The target, a DUF2281 domain-containing protein, offers a binder a mixed surface. Greasy helix residues lie among acidic and basic ones, and a short loop sits at one edge. A binder has to cover the nonpolar patches while placing charge and hydrogen bonds where the target can answer them. The starting sequence is a 74-residue minibinder that docks through its second and third helices. Every structure here, like every shift in binding, is predicted, not measured.

Target sequence: MKTVGIDKSEIINFLRLDLISEIQAIKKSLELFEKKYNKSFKEFEKEVLEGEEEFVKWDDYLEWRAYRDTYKDRMKDLKNLKDEKNIKVIIR

Starting binder sequence: SLLSPDASIEEIREWVARRLRQYFPPGDPVFQAIYSLINSVLDHVEEEGDEDLYRIAYDSIIAFIRFIERVARQ

Predicted complex (target, then binder):
């Protein structure tokens, strides 16, 4: 069985596509939370932290906060991948 | 079938589907996985309306399809 040579640029192109797709999925999740509660994250956070304990709202708050953090991290990754032309990857 | 460098998002979707069909039937899990990935990317580009993002995605999609074709021909 012969090996298939893969250029660094082919890997980077796939990583860009995969990253953009992940960002889109996170964005849709964030939009669903905004629609569910009809308010911004900051407004919802204040309500949850200052209000009576509700398990459903608390679980949603943790999940929404996690998606926001992940979104920020993935946006940083995307900016870094725009400049990945200088990174060498050797695949045999 | 050439793809315009300024193709609309829908034209890109159609081009991708046509190129993939040369190697995979639409019901094939490989076709579905690749097409689903590319459509998620195109949805994001369409929603953002960012020209730099469009260009990056366009070039990356073209390169990715060429890679798929190279592998499939072996």
């Amino acid at each position: 069985m012969k090996t298939v040579g893969i250029d660094k640029s082919e890997i980077i192109n796939f990583l860009r596509l995969d990253l953009i797709s992940e960002i889109q999925a996170i964005k849709k999740s964030l939009e669903l939370f905004e629609k569910k509660y009809n308010k911004s994250f900051k407004e919802f956070e204040k309500e949850v932290l200052e209000g009576e304990e509700e398990f459903v709202k608390w679980d949603d708050y943790l999940e929404w906060r996690a998606y926001r953090d992940t979104y920020k991290d993935r946006m940083k990754d995307l900016k870094n991948l725009k400049d990945e032309k200088n990174i060498k990857v050797i695949i045999r | 079938s050439l793809l315009s460098p300024d193709a609309s998002i829908e034209e890109i979707r159609e081009w991708v589907a046509r190129r993939l069909r040369q190697y995979f039937p639409p019901g094939d899990p490989v076709f579905q996985a690749i097409y689903s990935l590319i459509n998620s990317v195109l949805d994001h580009v369409e929603e953002e309306g960012d020209e730099d993002l469009y260009r990056i995605a366009y070039d990356s999609i073209i390169a990715f399809i060429r890679f798929i074709e190279r592998v499939a021909r072996q």

On the target, Phe14, Leu17, Ile20 and Ile23 supply much of the nonpolar surface. Glu10, Arg16, Lys27, Lys28 and Lys82 supply charge, and Val4 to Ile6 belong to the loop. Each mutant below is compared with the parent sequence, the best binder found up to that point.

## H44M and F67R

The target is bound by a mutant carrying H44M and F67R, which is predicted to associate far less readily than the parent sequence. The parent is kept. In it, binder His44 packs on target Ile20 and Gln24 and hydrogen-bonds to Gln24, while binder Phe67 packs on target Ile6 and Glu10. The model finds no reliable placement for the mutant, so its new contacts cannot be read. One likely factor is that Arg67 puts a charge where an aromatic ring had covered Ile6, but the two changes are not separated.

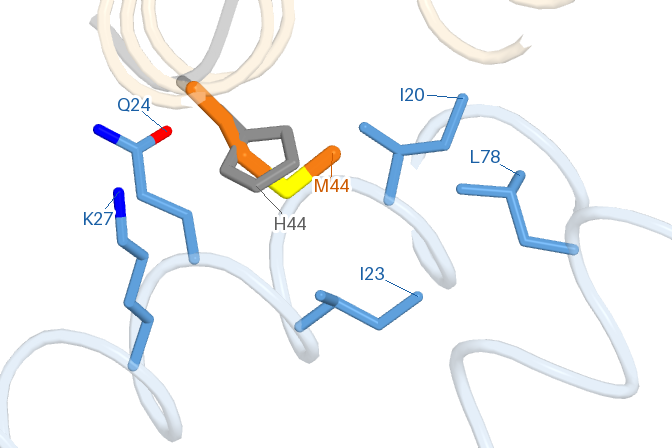
Close-up of H44M, with the old side chain in gray, the new one in orange and target residues, including Ile20, Gln24 and Lys27, in blue. Each close-up shows one of several predicted models, with close polar atoms joined by dashes; the description keeps to bonds found in a majority of the models.

## S60D

Put simply, S60D is predicted to make this binder stick to the target more tightly, and it is carried forward. Ser60, on the third helix, packs only on target Leu17. Asp60 keeps that contact, adds packing on target Asn13 and forms a salt bridge with target Arg16. Binder Ile56 now packs on Arg16 as well. As the only change, S60D can take the credit, probably because its negative charge meets a positive one.

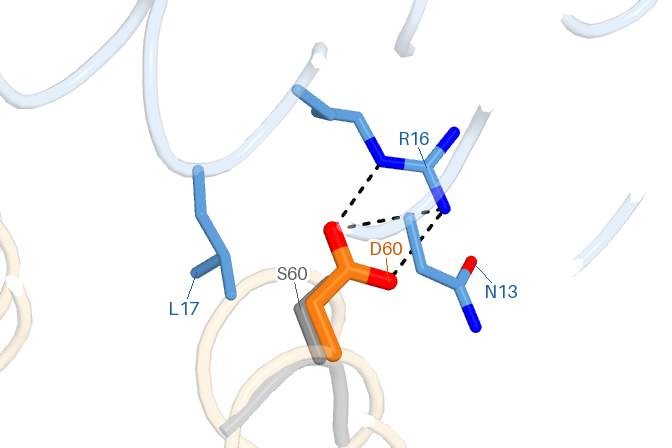
Close-up of S60D beside target residues Asn13, Arg16 and Leu17.

## L37T, H44F and A63V

Assessed together, L37T, H44F and A63V give a binder predicted to outperform the parent sequence, and all three are carried forward. Thr37 gives up the packing of Leu37 on target Phe14 and only grazes Ser21. Phe44 loses histidine's hydrogen bond to target Gln24 but spreads over Ile20, Ile23, Gln24, Lys27 and Met75. Val63 packs on target Glu10 and Asn13, where Ala63 made only slight contact. Elsewhere, binder Asp60 gains a hydrogen bond to Asn13, and Ser40 loses one to Ser21. The broader nonpolar cover from Phe44 may help, though the trio cannot be untangled.

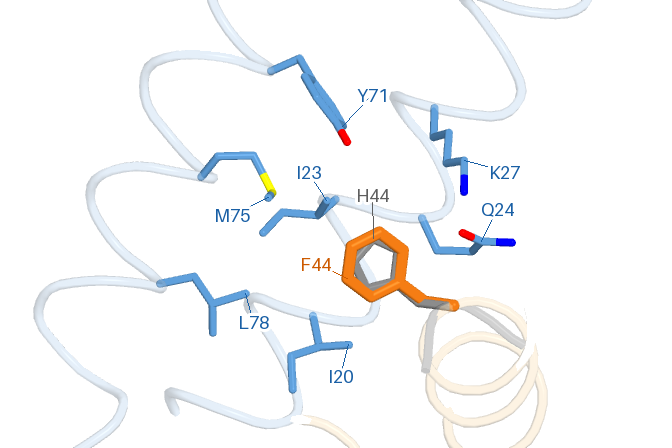
Close-up of H44F among target residues Ile20, Ile23, Gln24, Lys27 and Met75.

## V41M and I56Q

V41M and I56Q on the target: a probable, and large, impairment by prediction. The parent sequence stays. Its Val41 packs on target Leu17, Ile20 and Ser21, and its Ile56 packs on target Arg16 and Lys82. The mutant has no dependable modelled pose, so nothing shows how Met41 or Gln56 would sit. Met41 is longer than valine and may fit poorly there, but Gln56 could equally be responsible.

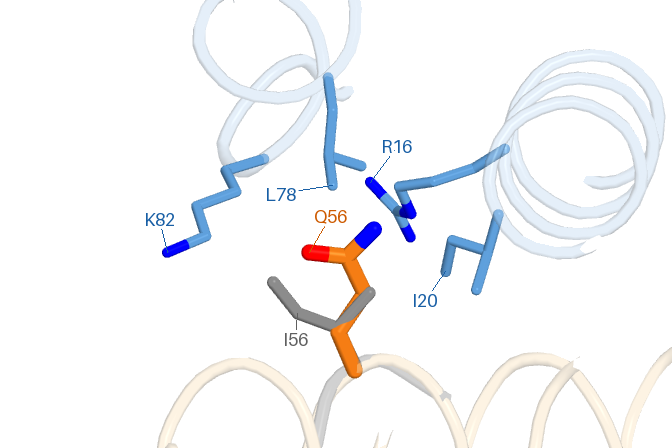
Close-up of I56Q, laid onto the parent's pose, near target residues Arg16, Ile20, Leu78 and Lys82.

## T37A and F64L

Together, T37A and F64L yield a binder that, compared to the parent sequence, is predicted to grip the target less firmly. Neither is kept. Leu64 packs on target Phe14 and Leu17 just as Phe64 does, while Ala37 makes no steady contact. Binder Ser40 gains hydrogen bonds to target Gln24, and Glu48 gains one to Tyr71. Against that, Val41 no longer packs on Leu17 or Ser21, and Phe44 leaves Met75. The lost nonpolar packing may outweigh the new polar contacts.

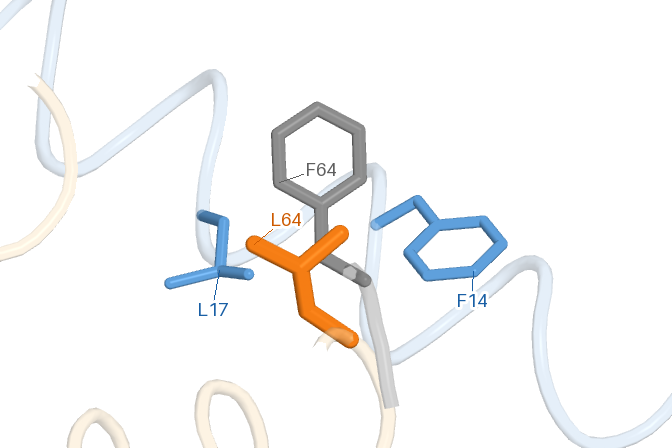
Close-up of F64L against target residues Phe14 and Leu17.

## E10D, V41A and I62V

The target is bound by a mutant carrying E10D, V41A and I62V, which is predicted to associate about as readily as the parent sequence. The parent is retained. Binder residues 10 and 62 make no steady contact with the target before or after. Ala41 still packs on target Ile20 and Ser21 but loses Leu17, as expected of a smaller side chain. Binder Asp60 also stops packing on Leu17. In partial exchange, the backbone of Thr37 hydrogen-bonds to Ser21, Asp43 packs on Gln24 and Leu53 packs on Ile20.

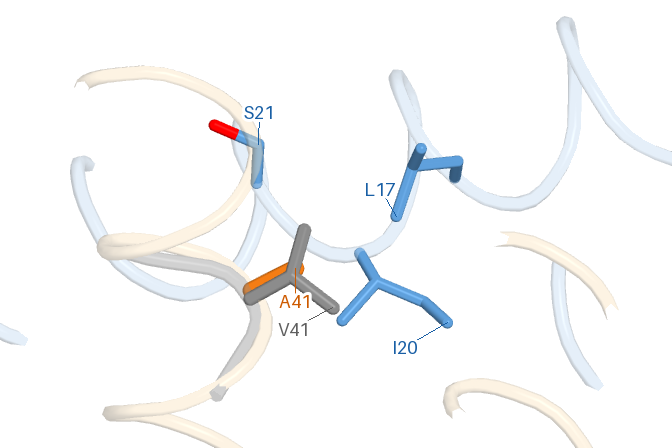
Close-up of V41A beside target residues Leu17, Ile20 and Ser21.

## V41A, F44V and D60Q

Put simply, V41A, F44V and D60Q are predicted to make this binder stick to the target far less tightly, and the parent sequence stands. The mutant's pose cannot be trusted, so only the parent's contacts are informative. Phe44 covers target Ile20, Ile23, Gln24, Lys27 and Met75, and Asp60 pairs with Arg16 and Asn13. Val44 is smaller and Gln60 is uncharged, so both sets of contacts are probably weakened. Their shares of the loss remain unknown.

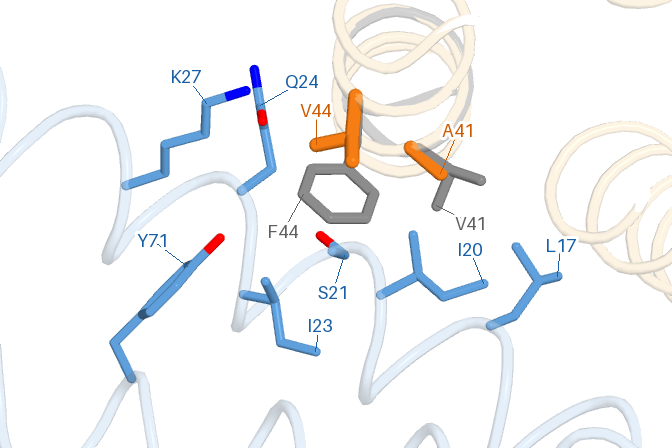
Close-up of F44V and V41A, laid onto the parent's pose, near target residues Leu17, Ile20, Ile23, Gln24 and Lys27.

## S40Y and F44D

Assessed together, S40Y and F44D give a binder predicted to underperform the parent sequence by a wide margin, and neither is adopted. Ser40 sits lightly against target Ser21 and Gln24, while Phe44 rests on a largely nonpolar patch around Ile20 and Ile23. No credible pose emerges for the mutant. Asp44 would set a charge against that patch, a plausible cause, although the bulk of Tyr40 may also matter.

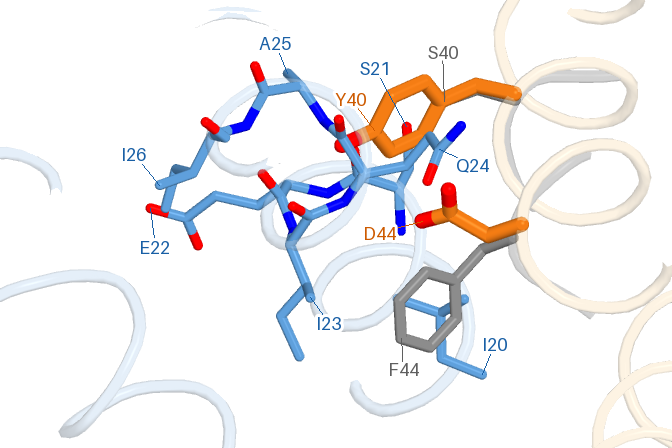
Close-up of F44D and S40Y, laid onto the parent's pose, near target residues Ile20, Ser21, Ile23 and Gln24.

## T37Q, L53R and I56E

T37Q, L53R and I56E on the target: a probable impairment, predicted to be large. The parent sequence remains. There, Thr37 lightly touches target Ser21, Leu53 lightly touches Ile20 and Leu78, and Ile56 packs on Arg16 and Lys82. The model does not place the mutant with confidence. Arg53 would bring a charge to nonpolar Ile20 and Leu78, which may contribute, but no single change can be blamed.

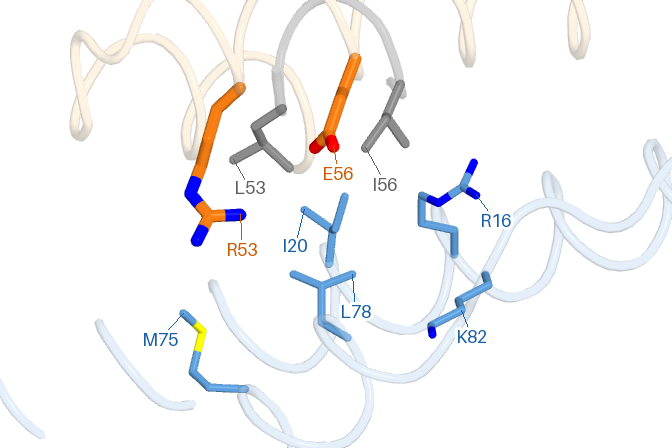
Close-up of I56E and L53R near target residues Arg16, Ile20, Leu78 and Lys82.

## F44L and E48D

Together, F44L and E48D yield a binder that, compared to the parent sequence, is predicted to grip the target far less firmly. Both are dropped. Phe44 has its broad contact with target Ile20, Ile23, Gln24, Lys27 and Met75, and Glu48 forms a salt bridge with Lys27. The mutant's own contacts are unresolved. Leu44 is nonpolar but lacks the aromatic ring, and Asp48 keeps the charge on a shorter side chain. Either could be at fault.

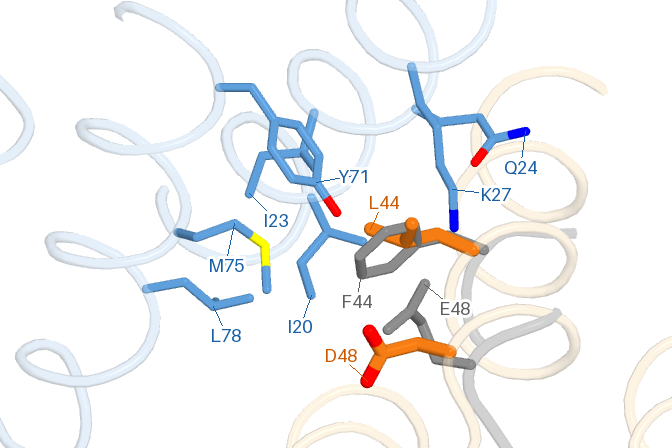
Close-up of F44L and E48D near target residues Ile20, Ile23, Lys27 and Met75.

## F44H and D60Q

The target is bound by a mutant carrying F44H and D60Q, which is predicted to associate far less readily than the parent sequence. The parent is unchanged. F44H restores the starting residue, which once packed on target Ile20 and Gln24. D60Q removes the negative charge that pairs with target Arg16, a likely part of the loss. With no reliable pose, the balance between the two stays open.

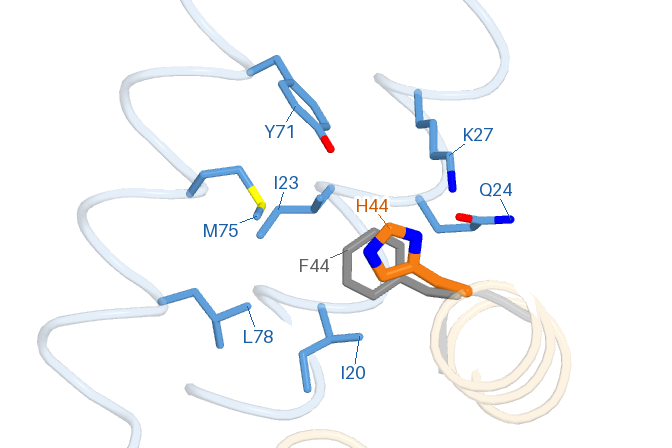
Close-up of F44H, laid onto the parent's pose, near target residues Ile20, Ile23, Gln24, Lys27 and Met75.

## V41L and F67L

Put simply, V41L and F67L are predicted to make this binder stick to the target far less tightly, so the parent sequence is kept. Val41 packs on target Leu17, Ile20 and Ser21, and Phe67 now packs on Val4, Ile6 and Phe14. Both replacements are nonpolar, so polarity does not explain the result. Losing the aromatic ring at 67 may matter, but the mutant's pose is too uncertain to show it.

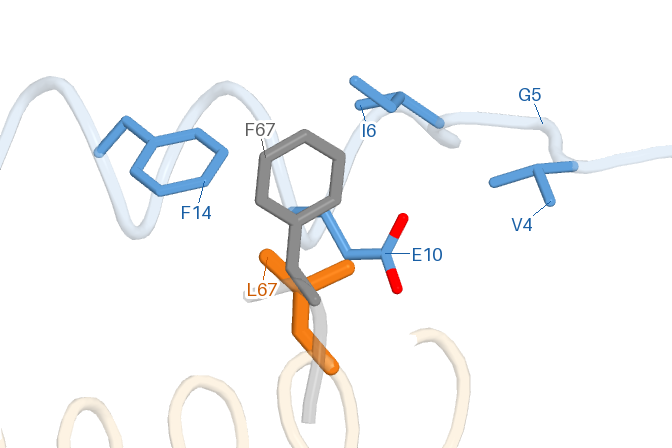
Close-up of F67L near target residues Val4, Ile6, Glu10 and Phe14.

## L53F and R70M

Assessed together, L53F and R70M give a binder predicted to underperform the parent sequence, and neither is carried forward. Phe53 gains packing on target Met75, Leu78 and Lys82. Arg70 had hydrogen-bonded to the backbone of target Gly5 and formed a salt bridge with Glu10, whereas Met70 only brushes Val4 and Gly5. Binder Asp52 picks up a salt bridge with Lys82. The loss of positive charge opposite Glu10 probably costs more than the new contacts return.

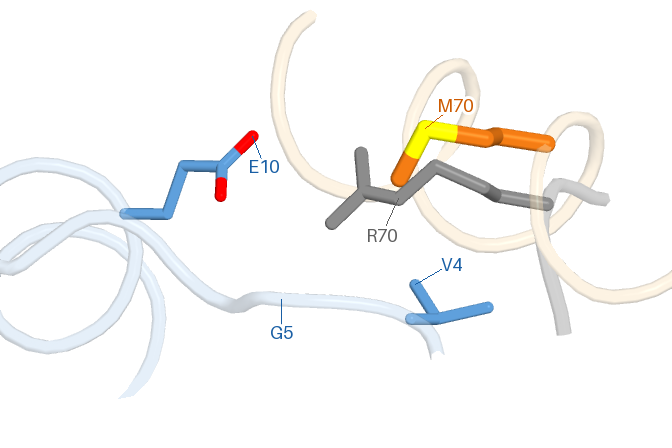
Close-up of R70M near target residues Val4, Gly5 and Glu10.

## D43P, F67M and Q74L

D43P, F67M and Q74L on the target: a probable impairment, again predicted to be large. The parent sequence stays. Pro43 touches target Gln24 as lightly as Asp43 did, and Leu74 adds Lys2 to the existing contact with Val4. Met67, however, packs on Glu10 instead of Val4, Ile6 and Phe14. Binder Glu47 loses its hydrogen bond to Gln24 and its salt bridge with Lys28, and Asp60 loses its hydrogen bond to Asn13. The missing nonpolar contacts at 67 are one likely cause among several.

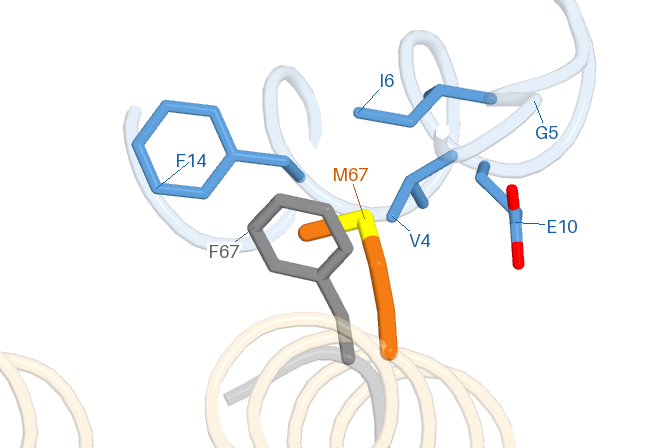
Close-up of F67M near target residues Val4, Ile6, Glu10 and Phe14.

## L53D

On its own, L53D yields a binder that, compared to the parent sequence, is predicted to grip the target less firmly. It is not kept. Leu53 lightly touches target Ile20 and Leu78, while Asp53 forms a salt bridge with Lys82. Binder Asp50, however, loses its own salt bridge with Lys82, so the charge pairing seems to be exchanged rather than added. Phe44 also shifts, gaining Leu78 and losing Lys27.

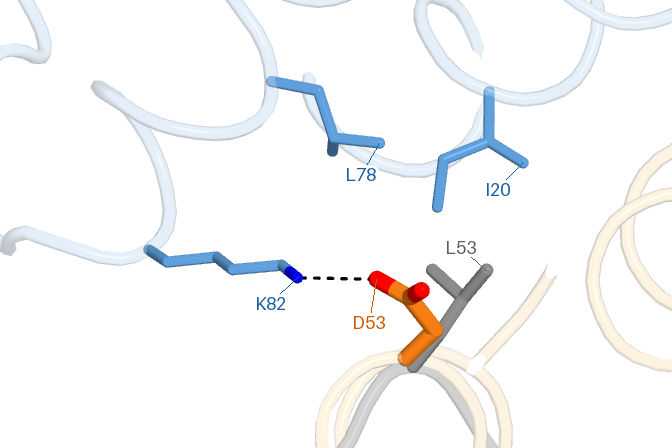
Close-up of L53D near target residues Ile20, Leu78 and Lys82.

## S40N and F64L

The target is bound by a mutant carrying S40N and F64L, which is predicted to associate more readily than the parent sequence. Both changes are carried forward. Asn40 hydrogen-bonds to target Ser21 and packs on Ser21 and Gln24, where Ser40 made only slight contact. Leu64 keeps the packing on Phe14 and Leu17, and binder Asp43 now packs on Gln24. The larger polar side chain at 40 is a reasonable explanation, but F64L came with it.

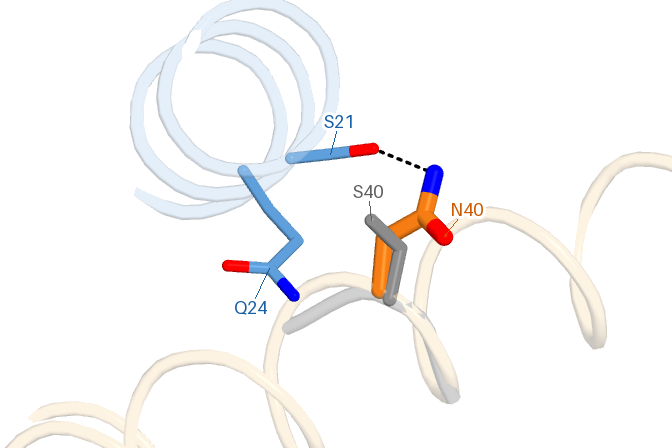
Close-up of S40N beside target residues Ser21 and Gln24.

## The resulting binder

This last mutant is the overall best, predicted to bind far better than the starting sequence, with a confidently modelled interface.

Final binder sequence: SLLSPDASIEEIREWVARRLRQYFPPGDPVFQAIYSTINNVLDFVEEEGDEDLYRIAYDDIIVLIRFIERVARQ

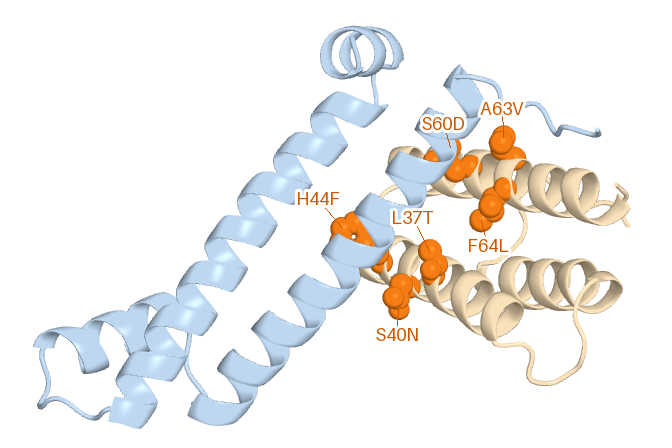
The whole final complex, with the target in pale blue, the binder in pale orange and the side chains that differ from the start as orange spheres.

## What this target wants from a binder

The predictions favor a nonpolar core edged with matched charge. Position 44 favors phenylalanine over target Ile20, Ile23 and Met75. Valine, leucine, histidine and aspartate all fare much worse there, though always alongside other changes. Position 67 also favors phenylalanine, against Val4, Ile6 and Phe14. Valine suits position 41; alanine is tolerated in one combination, while the longer leucine and methionine appear only in poor ones. Position 64 accepts phenylalanine or leucine.

The clearest charge lesson is aspartate at 60, facing target Arg16, since S60D was tried alone. Arg70 suits Glu10 and the Gly5 backbone, and Glu47 and Glu48 suit the lysines at 27 and 28. Asparagine at 40 looks favorable beside Ser21 and Gln24.

The predictions advise against charge on the nonpolar patch under position 44, and against trading away Asp60 or Arg70. They also favor leaving Leu53 alone: aspartate there is worse by itself, and phenylalanine and arginine do poorly in company. Ile56 likewise seems best kept, though its replacements were never tested singly.